A binder can cover exposed hydrocarbon on a protein surface to good effect, but each polar group it buries along the way gives up water and needs something in return. The site considered here, on the ribosomal processing cysteine protease Prp from Leptospira, posed that problem in a small space: a helix bearing leucines, a tyrosine and glutamines ran into a loop with lysines and exposed backbone.

The target sequence was: MIRIRITRTGEFYSSLESEGHSSVSFGKKGENLLCSAVSVLVQTLYLYLLQSGKTKPAEVRDGYLRFEVLEQDVLIQNSFDLVLSGLKNLKNQYPTEIELIGVPENGT

The starting binder was a 123-residue nanobody: QVQLQESGGGLVQAGSSLRLACAATGSTSGILAVGWYRQAPGKQRGMVAIIYSNGNIHYADSVKGRFTISRDNAKNTVYLQMNSLKPEDTATYYCHAAKLGGPGSPGPEEQYWGQGTQVTVSS

A model of the two together, with the target as the first chain:
């Protein structure tokens, strides 16, 4: 189970926490692909925001990543929304392998 | 690999100034952010100031207006100018760098810490 937790302050995204691994969904190679797809989406969001000066350096360890944004602006909102669209698509394809917490259900 | 070396700490009286330096050596290409953190005895380590590769700067509220972070790219050195020092600023100050993760990295970035430099502000 991969768990993605989004925190918001009002309507603005404020943090993302990703934890866990999926090792059982589609055999050995299928398992690696889903974890890799989630990891790329989450890490892309984090690195883009870090390079833009919008987040503090993350807390990272094996199977865990957490970061907080430093402000509230449209760049951050759009970046989260883009990545959440991908994560919701993966959740729809692998509903028992991914949990999305604190994510709006509307339209995605 | 990146090595960070802090310097400029010391014992000073309240109201004085100090300038800390963090010299980066090794594979410094791809550094995204360099920051100063501090930890006082019995307290958790906290962010003081961060300068990003795009030039953005973020300060902790407790130091805004008194501390200034700056960068000299030619020397791969980040400075923390600390003015109007207070006894509450007494801590070990650590330099921290976040760099893009390379081949075999367990995460999207690599993080490095210096050894720390002591700043003591007497009343």
């Amino acid at each position: 189970m991969i768990r993605i937790r989004i925190t918001r302050t009002g309507e603005f995204y404020s943090s993302l926490e990703s934890e866990g691994h999926s090792s059982v969904s589609f055999g050995k190679k299928g398992e690696n692909l889903l974890c890799s797809a989630v990891s790329v989406l989450v890490q892309t969001l984090y690195l883009y925001l870090l390079q833009s000066g919008k987040t503090k350096p993350a807390e990272v360890r094996d199977g865990y990543l957490r970061f907080e944004v430093l402000e509230q602006d449209v760049l951050i909102q759009n970046s989260f929304d883009l990545v959440l669209s991908g994560l919701k698509n993966l959740k729809n394809q692998y509903p028992t392998e991914i949990e999305l917490i604190g994510v709006p259900e509307n339209g995605t | 690999q990146v090595q960070l070396q802090e310097s400029g700490g010391g014992l000073v009286q309240a109201g004085s100034s100090l300038r800390l330096a963090c010299a980066a050596t090794g594979s410094t290409s791809g550094i995204l952010a360099v920051g100063w953190y501090r930890q006082a005895p019995g307290k958790q380590r906290g962010m003081v100031a961060i300068i990003y590769s795009n030039g953005n700067i973020h300060y902790a509220d407790s130091v805004k207006g008194r501390f200034t972070i700056s960068r000299d790219n030619a020397k791969n050195t980040v400075y923390l100018q600390m003015n109007s020092l207070k006894p509450e600023d007494t801590a070990t100050y650590y330099c921290h760098a976040a760099k893009l993760g390379g081949p075999g990295s367990p995460g999207p970035e690599e993080q490095y810490w210096g050894q720390g430099t002591q700043v003591t502000v007497s009343s």

Residues are numbered sequentially along each chain, without an antibody numbering scheme. All structures and binding effects were computed rather than measured, so they may be mistaken.

At the outset, the nanobody's CDR1 loop touched the target helix, CDR2 met the helix end and nearby loops, and CDR3 lay along the helix and over target Pro57. Each round made substitutions in the best design so far, the baseline, which was replaced only when outperformed.

Round 1 tried P106S, at a CDR3 proline with no consistent hold on the target. The substitution left predicted binding where it was. Serine found no partner either, and the flexibility gained by removing a proline ring apparently mattered little.

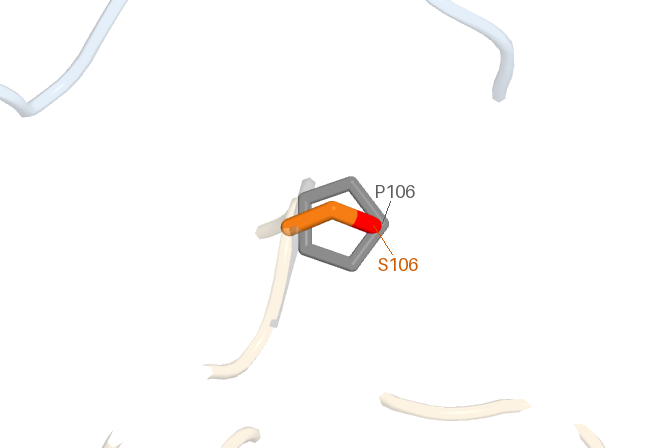
P106S in the binder, with the old side chain gray and the new one orange; target residues, blue in these close-ups, are too distant to appear. Only one of the repeated predictions is pictured each time, with dashes for its possible hydrogen bonds; the text goes by what most predictions agree on, which may be fewer bonds.

Round 2 made A98V in CDR3, where the alanine rested against target Pro57. The variant outperformed the baseline as a predicted binder and replaced it. Valine kept the same partner, and its two extra methyl groups probably filled the space beside the proline ring more completely.

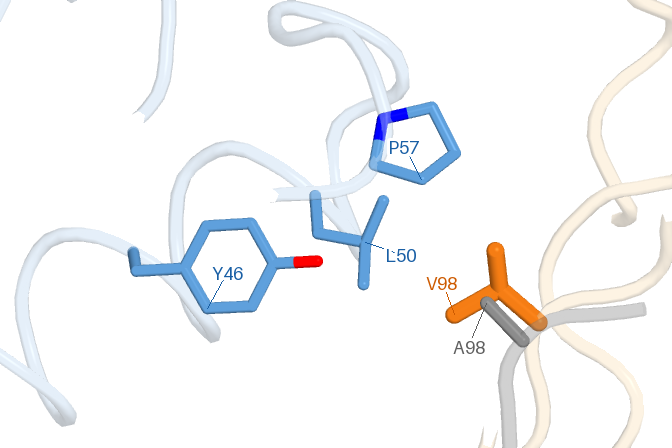
A98V with target Tyr46, Leu50 and Pro57.

Round 3 repeated P106S, now alongside binder Val98, with the proline still clear of the target. The variant was expected to attach with about equal firmness. Serine again made no lasting contact, and proline stayed.

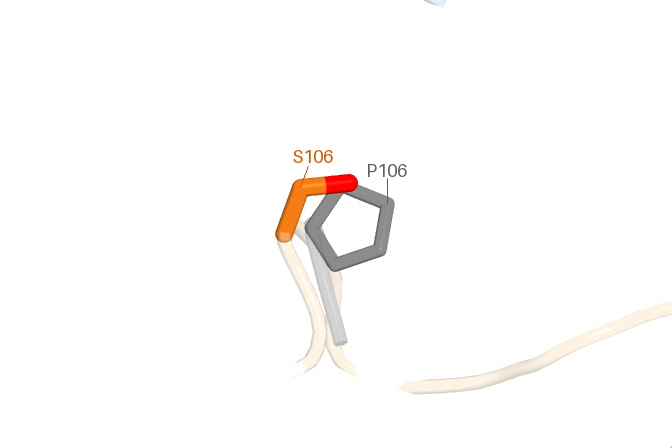
P106S, with no target residue close enough to draw.

Round 4 introduced E109T in CDR3, replacing a glutamate that lay against target Tyr46. Predicted affinity improved greatly, and this became the baseline. Threonine only grazed target Tyr46, Leu47 and Leu50, so new contacts hardly explain the gain. More likely, a long charged side chain was costly to strip of water beside this greasy helix face, and a small neutral one relieved that cost.

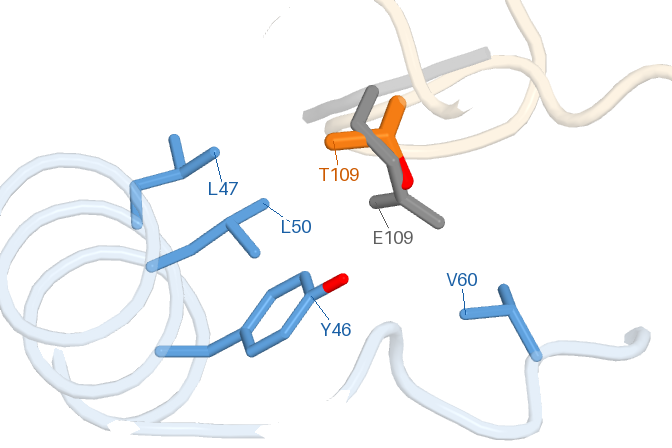
E109T with target Tyr46, Leu47, Leu50 and Val60.

Round 5 moved to CDR2 with N56K, at an asparagine that hydrogen-bonded to the backbone of target Ser52. The modelled complex seemed more tightly bound, and the lysine was kept. It gave up that hydrogen bond but lay against target Gly53 and formed a salt bridge with target Glu71, which binder His58 now touched too. These gains apparently outweighed repulsion from nearby target Lys54.

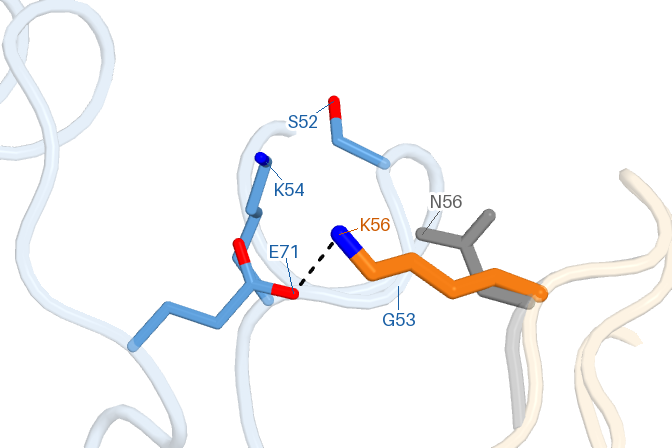
N56K with target Ser52, Gly53, Lys54 and Glu71.

Round 6 tested G107F, at a CDR3 glycine with no regular target contact. The calculations indicated that it was roughly neutral toward complex formation. The new ring reached target Val60 and Arg61, but perhaps buried too little surface to pay for restricting a flexible loop. The baseline kept its glycine.

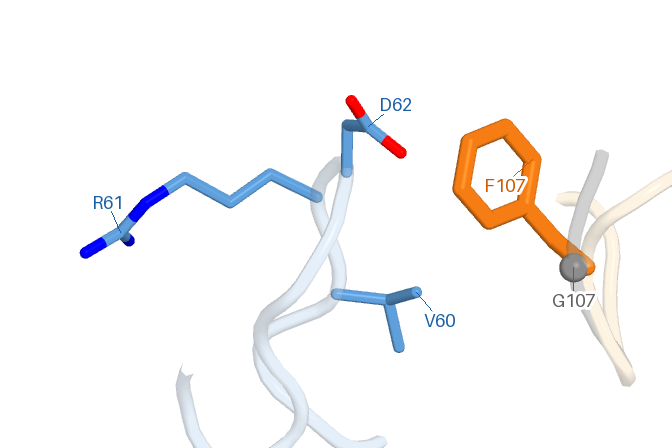
G107F with target Val60, Arg61 and Asp62.

Round 7 returned to P106S, with the binder's proline still unengaged. Placed in the updated baseline, it left predicted binding essentially unchanged. Serine remained without a steady partner and was not adopted.

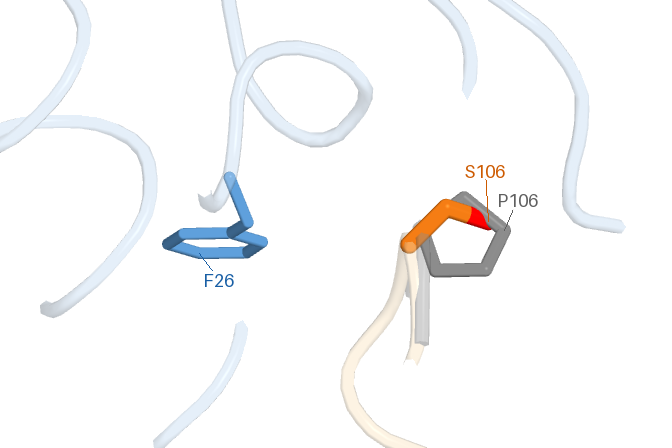
P106S with target Phe26.

Round 8 made P108F, at a CDR3 proline nestled against target Gln43, Tyr46 and Leu47. The variant merely matched the baseline as a predicted binder. Phenylalanine kept Gln43 and Leu47 but lost Tyr46, while binder Pro106 reached target Val60 and the backbone of binder Gly107 hydrogen-bonded to target Gln43. The loop seemed to have traded one set of contacts for another of similar worth.

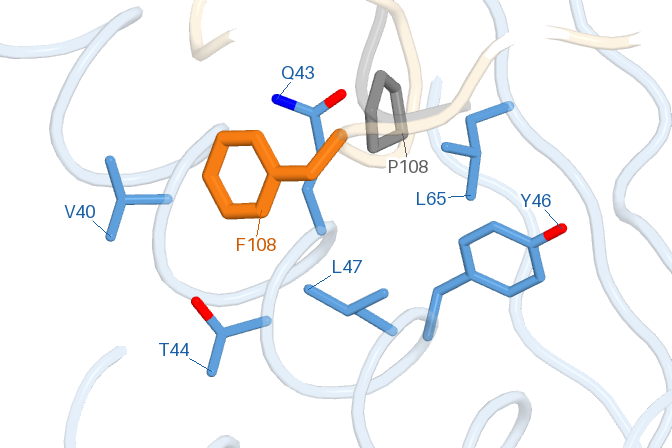
P108F with target Val40, Gln43, Thr44, Tyr46, Leu47 and Leu65.

Round 9 combined L32M+I50R+P108T. In CDR1, Leu32 touched target Leu50 and Gln51; in CDR2, Ile50 brushed target Lys56 and Pro57; and Pro108 sat on the helix as before. Carrying all three, the binder was predicted to attach far less firmly, and the set was dropped.

Methionine added target Leu47 and arginine leaned on Pro57, but threonine retained only Gln43. Binder Tyr52 gained contact with target Leu50, and binder Thr109 hydrogen-bonded to target Tyr46. However, binder His58 lost target Glu71 and a hydrogen bond to the Gly53 backbone, and binder Val98 lost a contact it had acquired with target Leu50. Arginine near target Lys56 or thinner coverage of the helix could have hurt, but no substitution could be singled out.

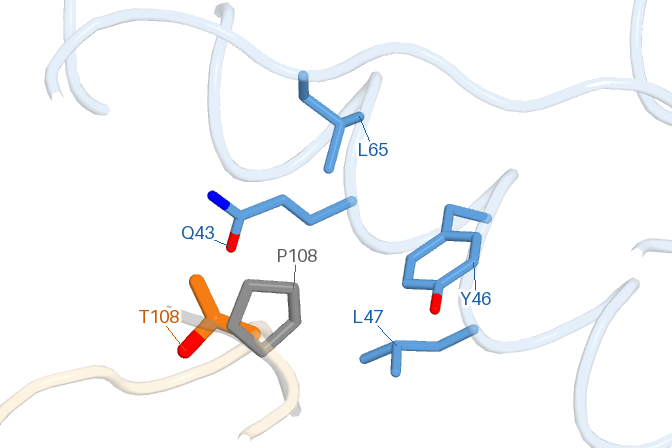
P108T, one of the three substitutions, with target Gln43, Tyr46, Leu47 and Leu65.

Round 10 changed that CDR1 leucine alone with L32Q, at its contact with target Leu50 and Gln51. Predicted affinity was about the same, so leucine stayed. Glutamine held on to Leu50 but not Gln51, suggesting that this position could tolerate some polarity.

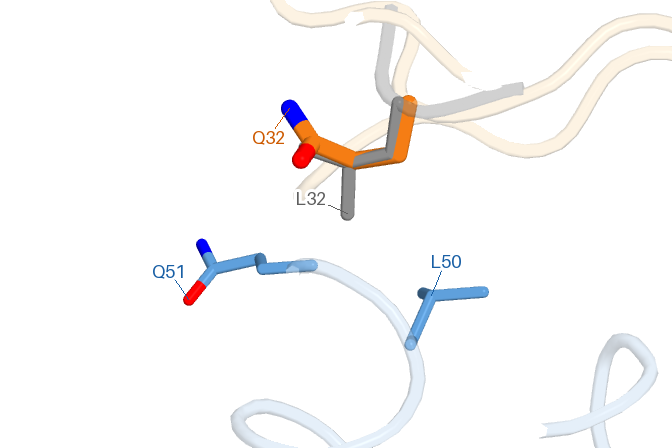
L32Q with target Leu50 and Gln51.

Round 11 tried Y52L in CDR2, where the tyrosine covered target Gly53 and hydrogen-bonded to the backbone of target Thr55. The modelled complex seemed much more loosely bound, and the variant was set aside. It could not be placed reliably on the target, leaving its contacts unknown. Leucine lacks both the flat ring and the hydroxyl, and this round could not separate the two.

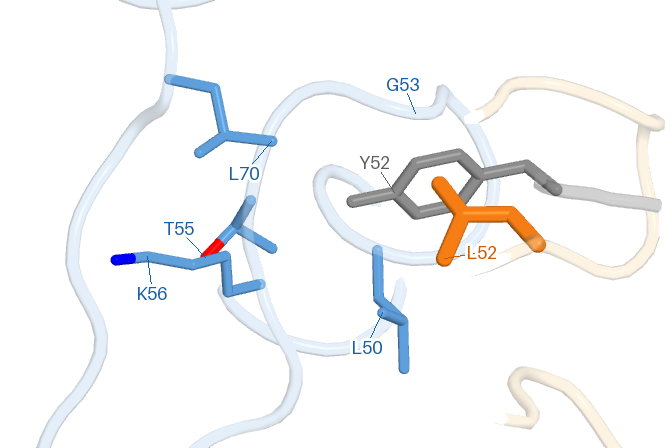
Y52L with target Leu50, Gly53, Thr55, Lys56 and Leu70.

Round 12 made V98F, at the binder valine that touched target Leu50 and Pro57. The calculations indicated that it strongly disfavored complex formation, so valine remained. Phenylalanine reached the same partners and binder Thr109 settled against target Tyr46, but binder Leu32 lost target Gln51. A space that suited valine better than alanine was probably too small for a ring.

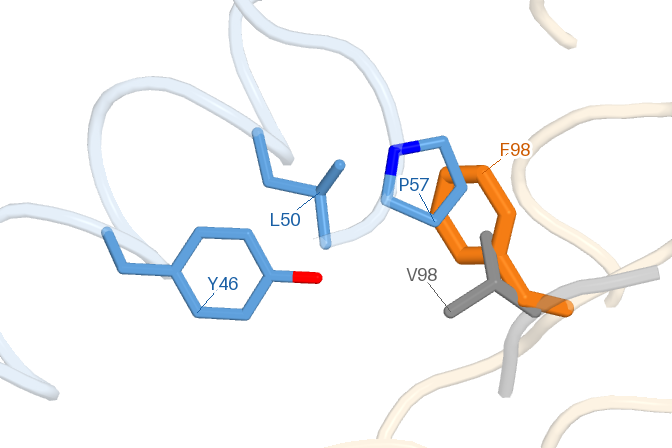
V98F with target Tyr46, Leu50 and Pro57.

Round 13 tested T28I, at a CDR1 threonine that stood apart from the target. It produced no clear shift in predicted binding and was not kept. Isoleucine stayed out of contact too, so its extra hydrocarbon presumably had nothing to cover.

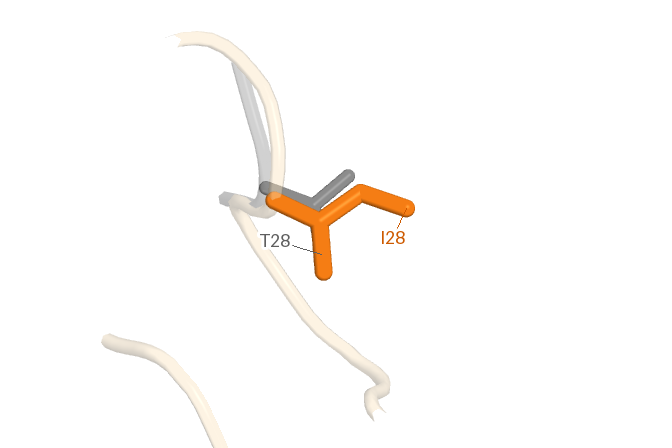
T28I, with no target residue near enough to show.

Round 14 made T109K, where the binder's threonine lightly touched target Tyr46, Leu47 and Leu50. The baseline remained much the better predicted binder. Lysine only skimmed target Gln43, while binder Pro108 lost that residue and binder His58 lost target Glu71. With glutamate and lysine both far behind threonine, the likely trouble was a long charged side chain of either sign.

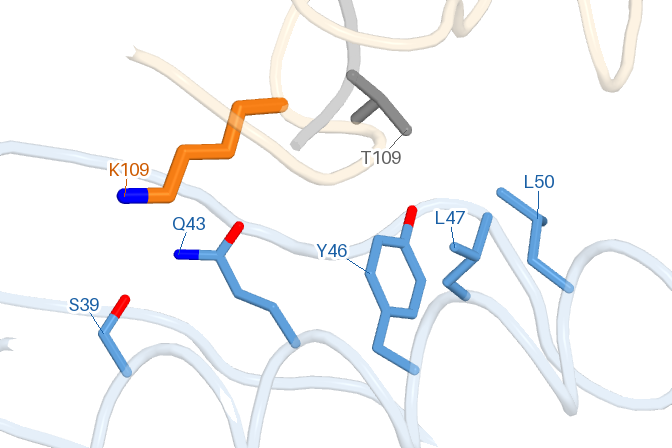
T109K with target Ser39, Gln43, Tyr46, Leu47 and Leu50.

Round 15 tried L32I, again at the binder leucine beside target Leu50 and Gln51. The variant was expected to attach about as firmly, and the baseline stood. Isoleucine preserved both contacts, so the exact branching seemed unimportant.

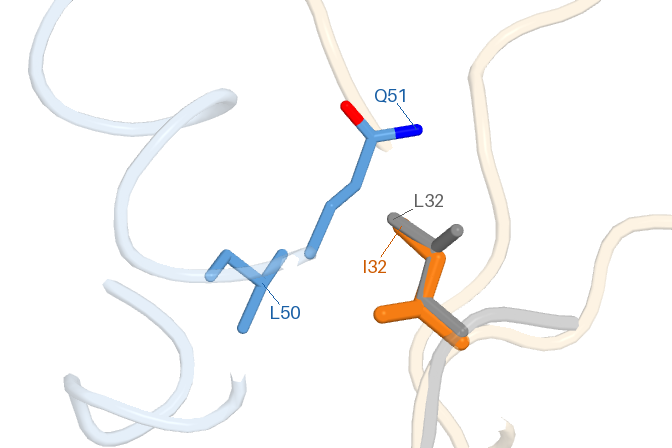
L32I with target Leu50 and Gln51.

Round 16 combined Y52F+P106S+G107F. Binder Tyr52 had its Gly53 contact and its hydrogen bond to the target's Thr55 backbone, whereas Pro106 and Gly107 had no steady partners. Predicted affinity improved, and all three were carried forward.

Phe52 gave up the hydrogen bond but touched target Gly53 and Leu70. Ser106 grazed target Gln43, and Phe107 now lay against target Gln43, Tyr46, Val60 and Leu65. Binder Met47, in the framework, gained target Leu70 and binder Ile50 settled onto Pro57, although binder Pro108 lost Tyr46. Broader nonpolar burial plausibly helped. P106S and G107F had each been neutral alone, and Y52F was never tested alone, so the credit belonged to the combination.

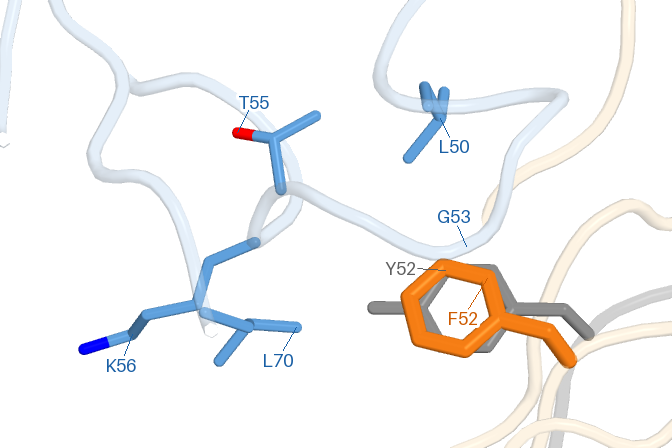
Y52F, one of the three substitutions, with target Leu50, Gly53, Thr55, Lys56 and Leu70.

Round 17 made F52M, at the binder ring lying against target Gly53 and Leu70. The modelled complex seemed far more loosely bound, and phenylalanine was retained. Methionine kept Gly53, but both it and binder Met47 lost touch with Leu70. Since leucine had also fared poorly here, while phenylalanine managed without a hydroxyl, the aromatic ring was probably the essential feature. A flat ring can lie close against a glycine, which has no side chain in the way.

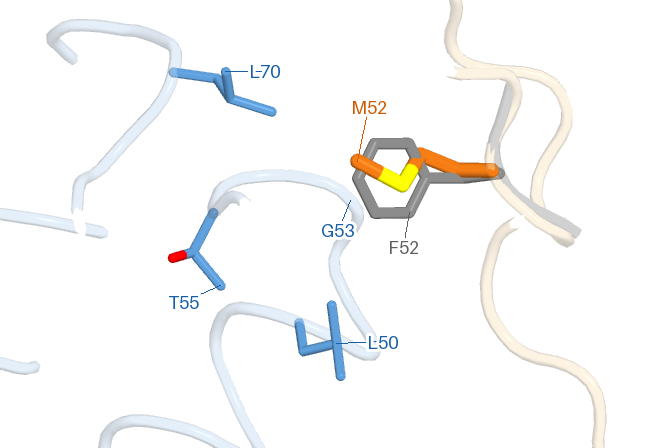
F52M with target Leu50, Gly53, Thr55 and Leu70.

The best design overall came from round 16 and carried Y52F+N56K+A98V+P106S+G107F+E109T. It was predicted to bind far better than the starting nanobody, with a confidently modelled interface.

Its sequence was: QVQLQESGGGLVQAGSSLRLACAATGSTSGILAVGWYRQAPGKQRGMVAIIFSNGKIHYADSVKGRFTISRDNAKNTVYLQMNSLKPEDTATYYCHAVKLGGPGSSFPTEQYWGQGTQVTVSS

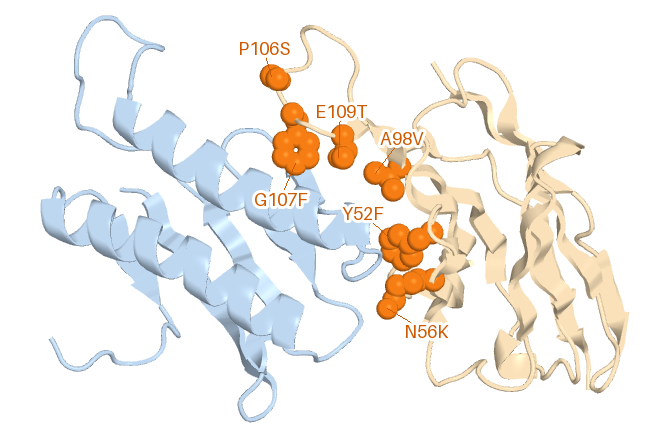
The whole final complex, with the target pale blue, the binder pale orange and the side chains that differ from the start as orange spheres.

For this target, the predictions favored nonpolar side chains of well-matched size, with polar partners at the edges. The clearest preferences were an aromatic ring at binder position 52 over target Gly53 and Leu70, a valine-sized group at 98 against target Leu50 and Pro57, and a small neutral residue at 109 beside the helix. Lysine at binder position 56 was favored, within reach of target Glu71.

Binder Phe107 and Pro108 covered the region around target Gln43, although the ring at 107 brought a predicted gain only in combination. Binder Asn54 and Gln111 kept hydrogen bonds to the backbone of target Ser52 and Ala58, but were never varied. Binder positions 28, 32 and 106 tolerated the single substitutions tried, as did 108. The predictions argued against an aliphatic replacement at binder position 52, a bulky ring at 98, a long charged side chain at 109, and the combination L32M+I50R+P108T.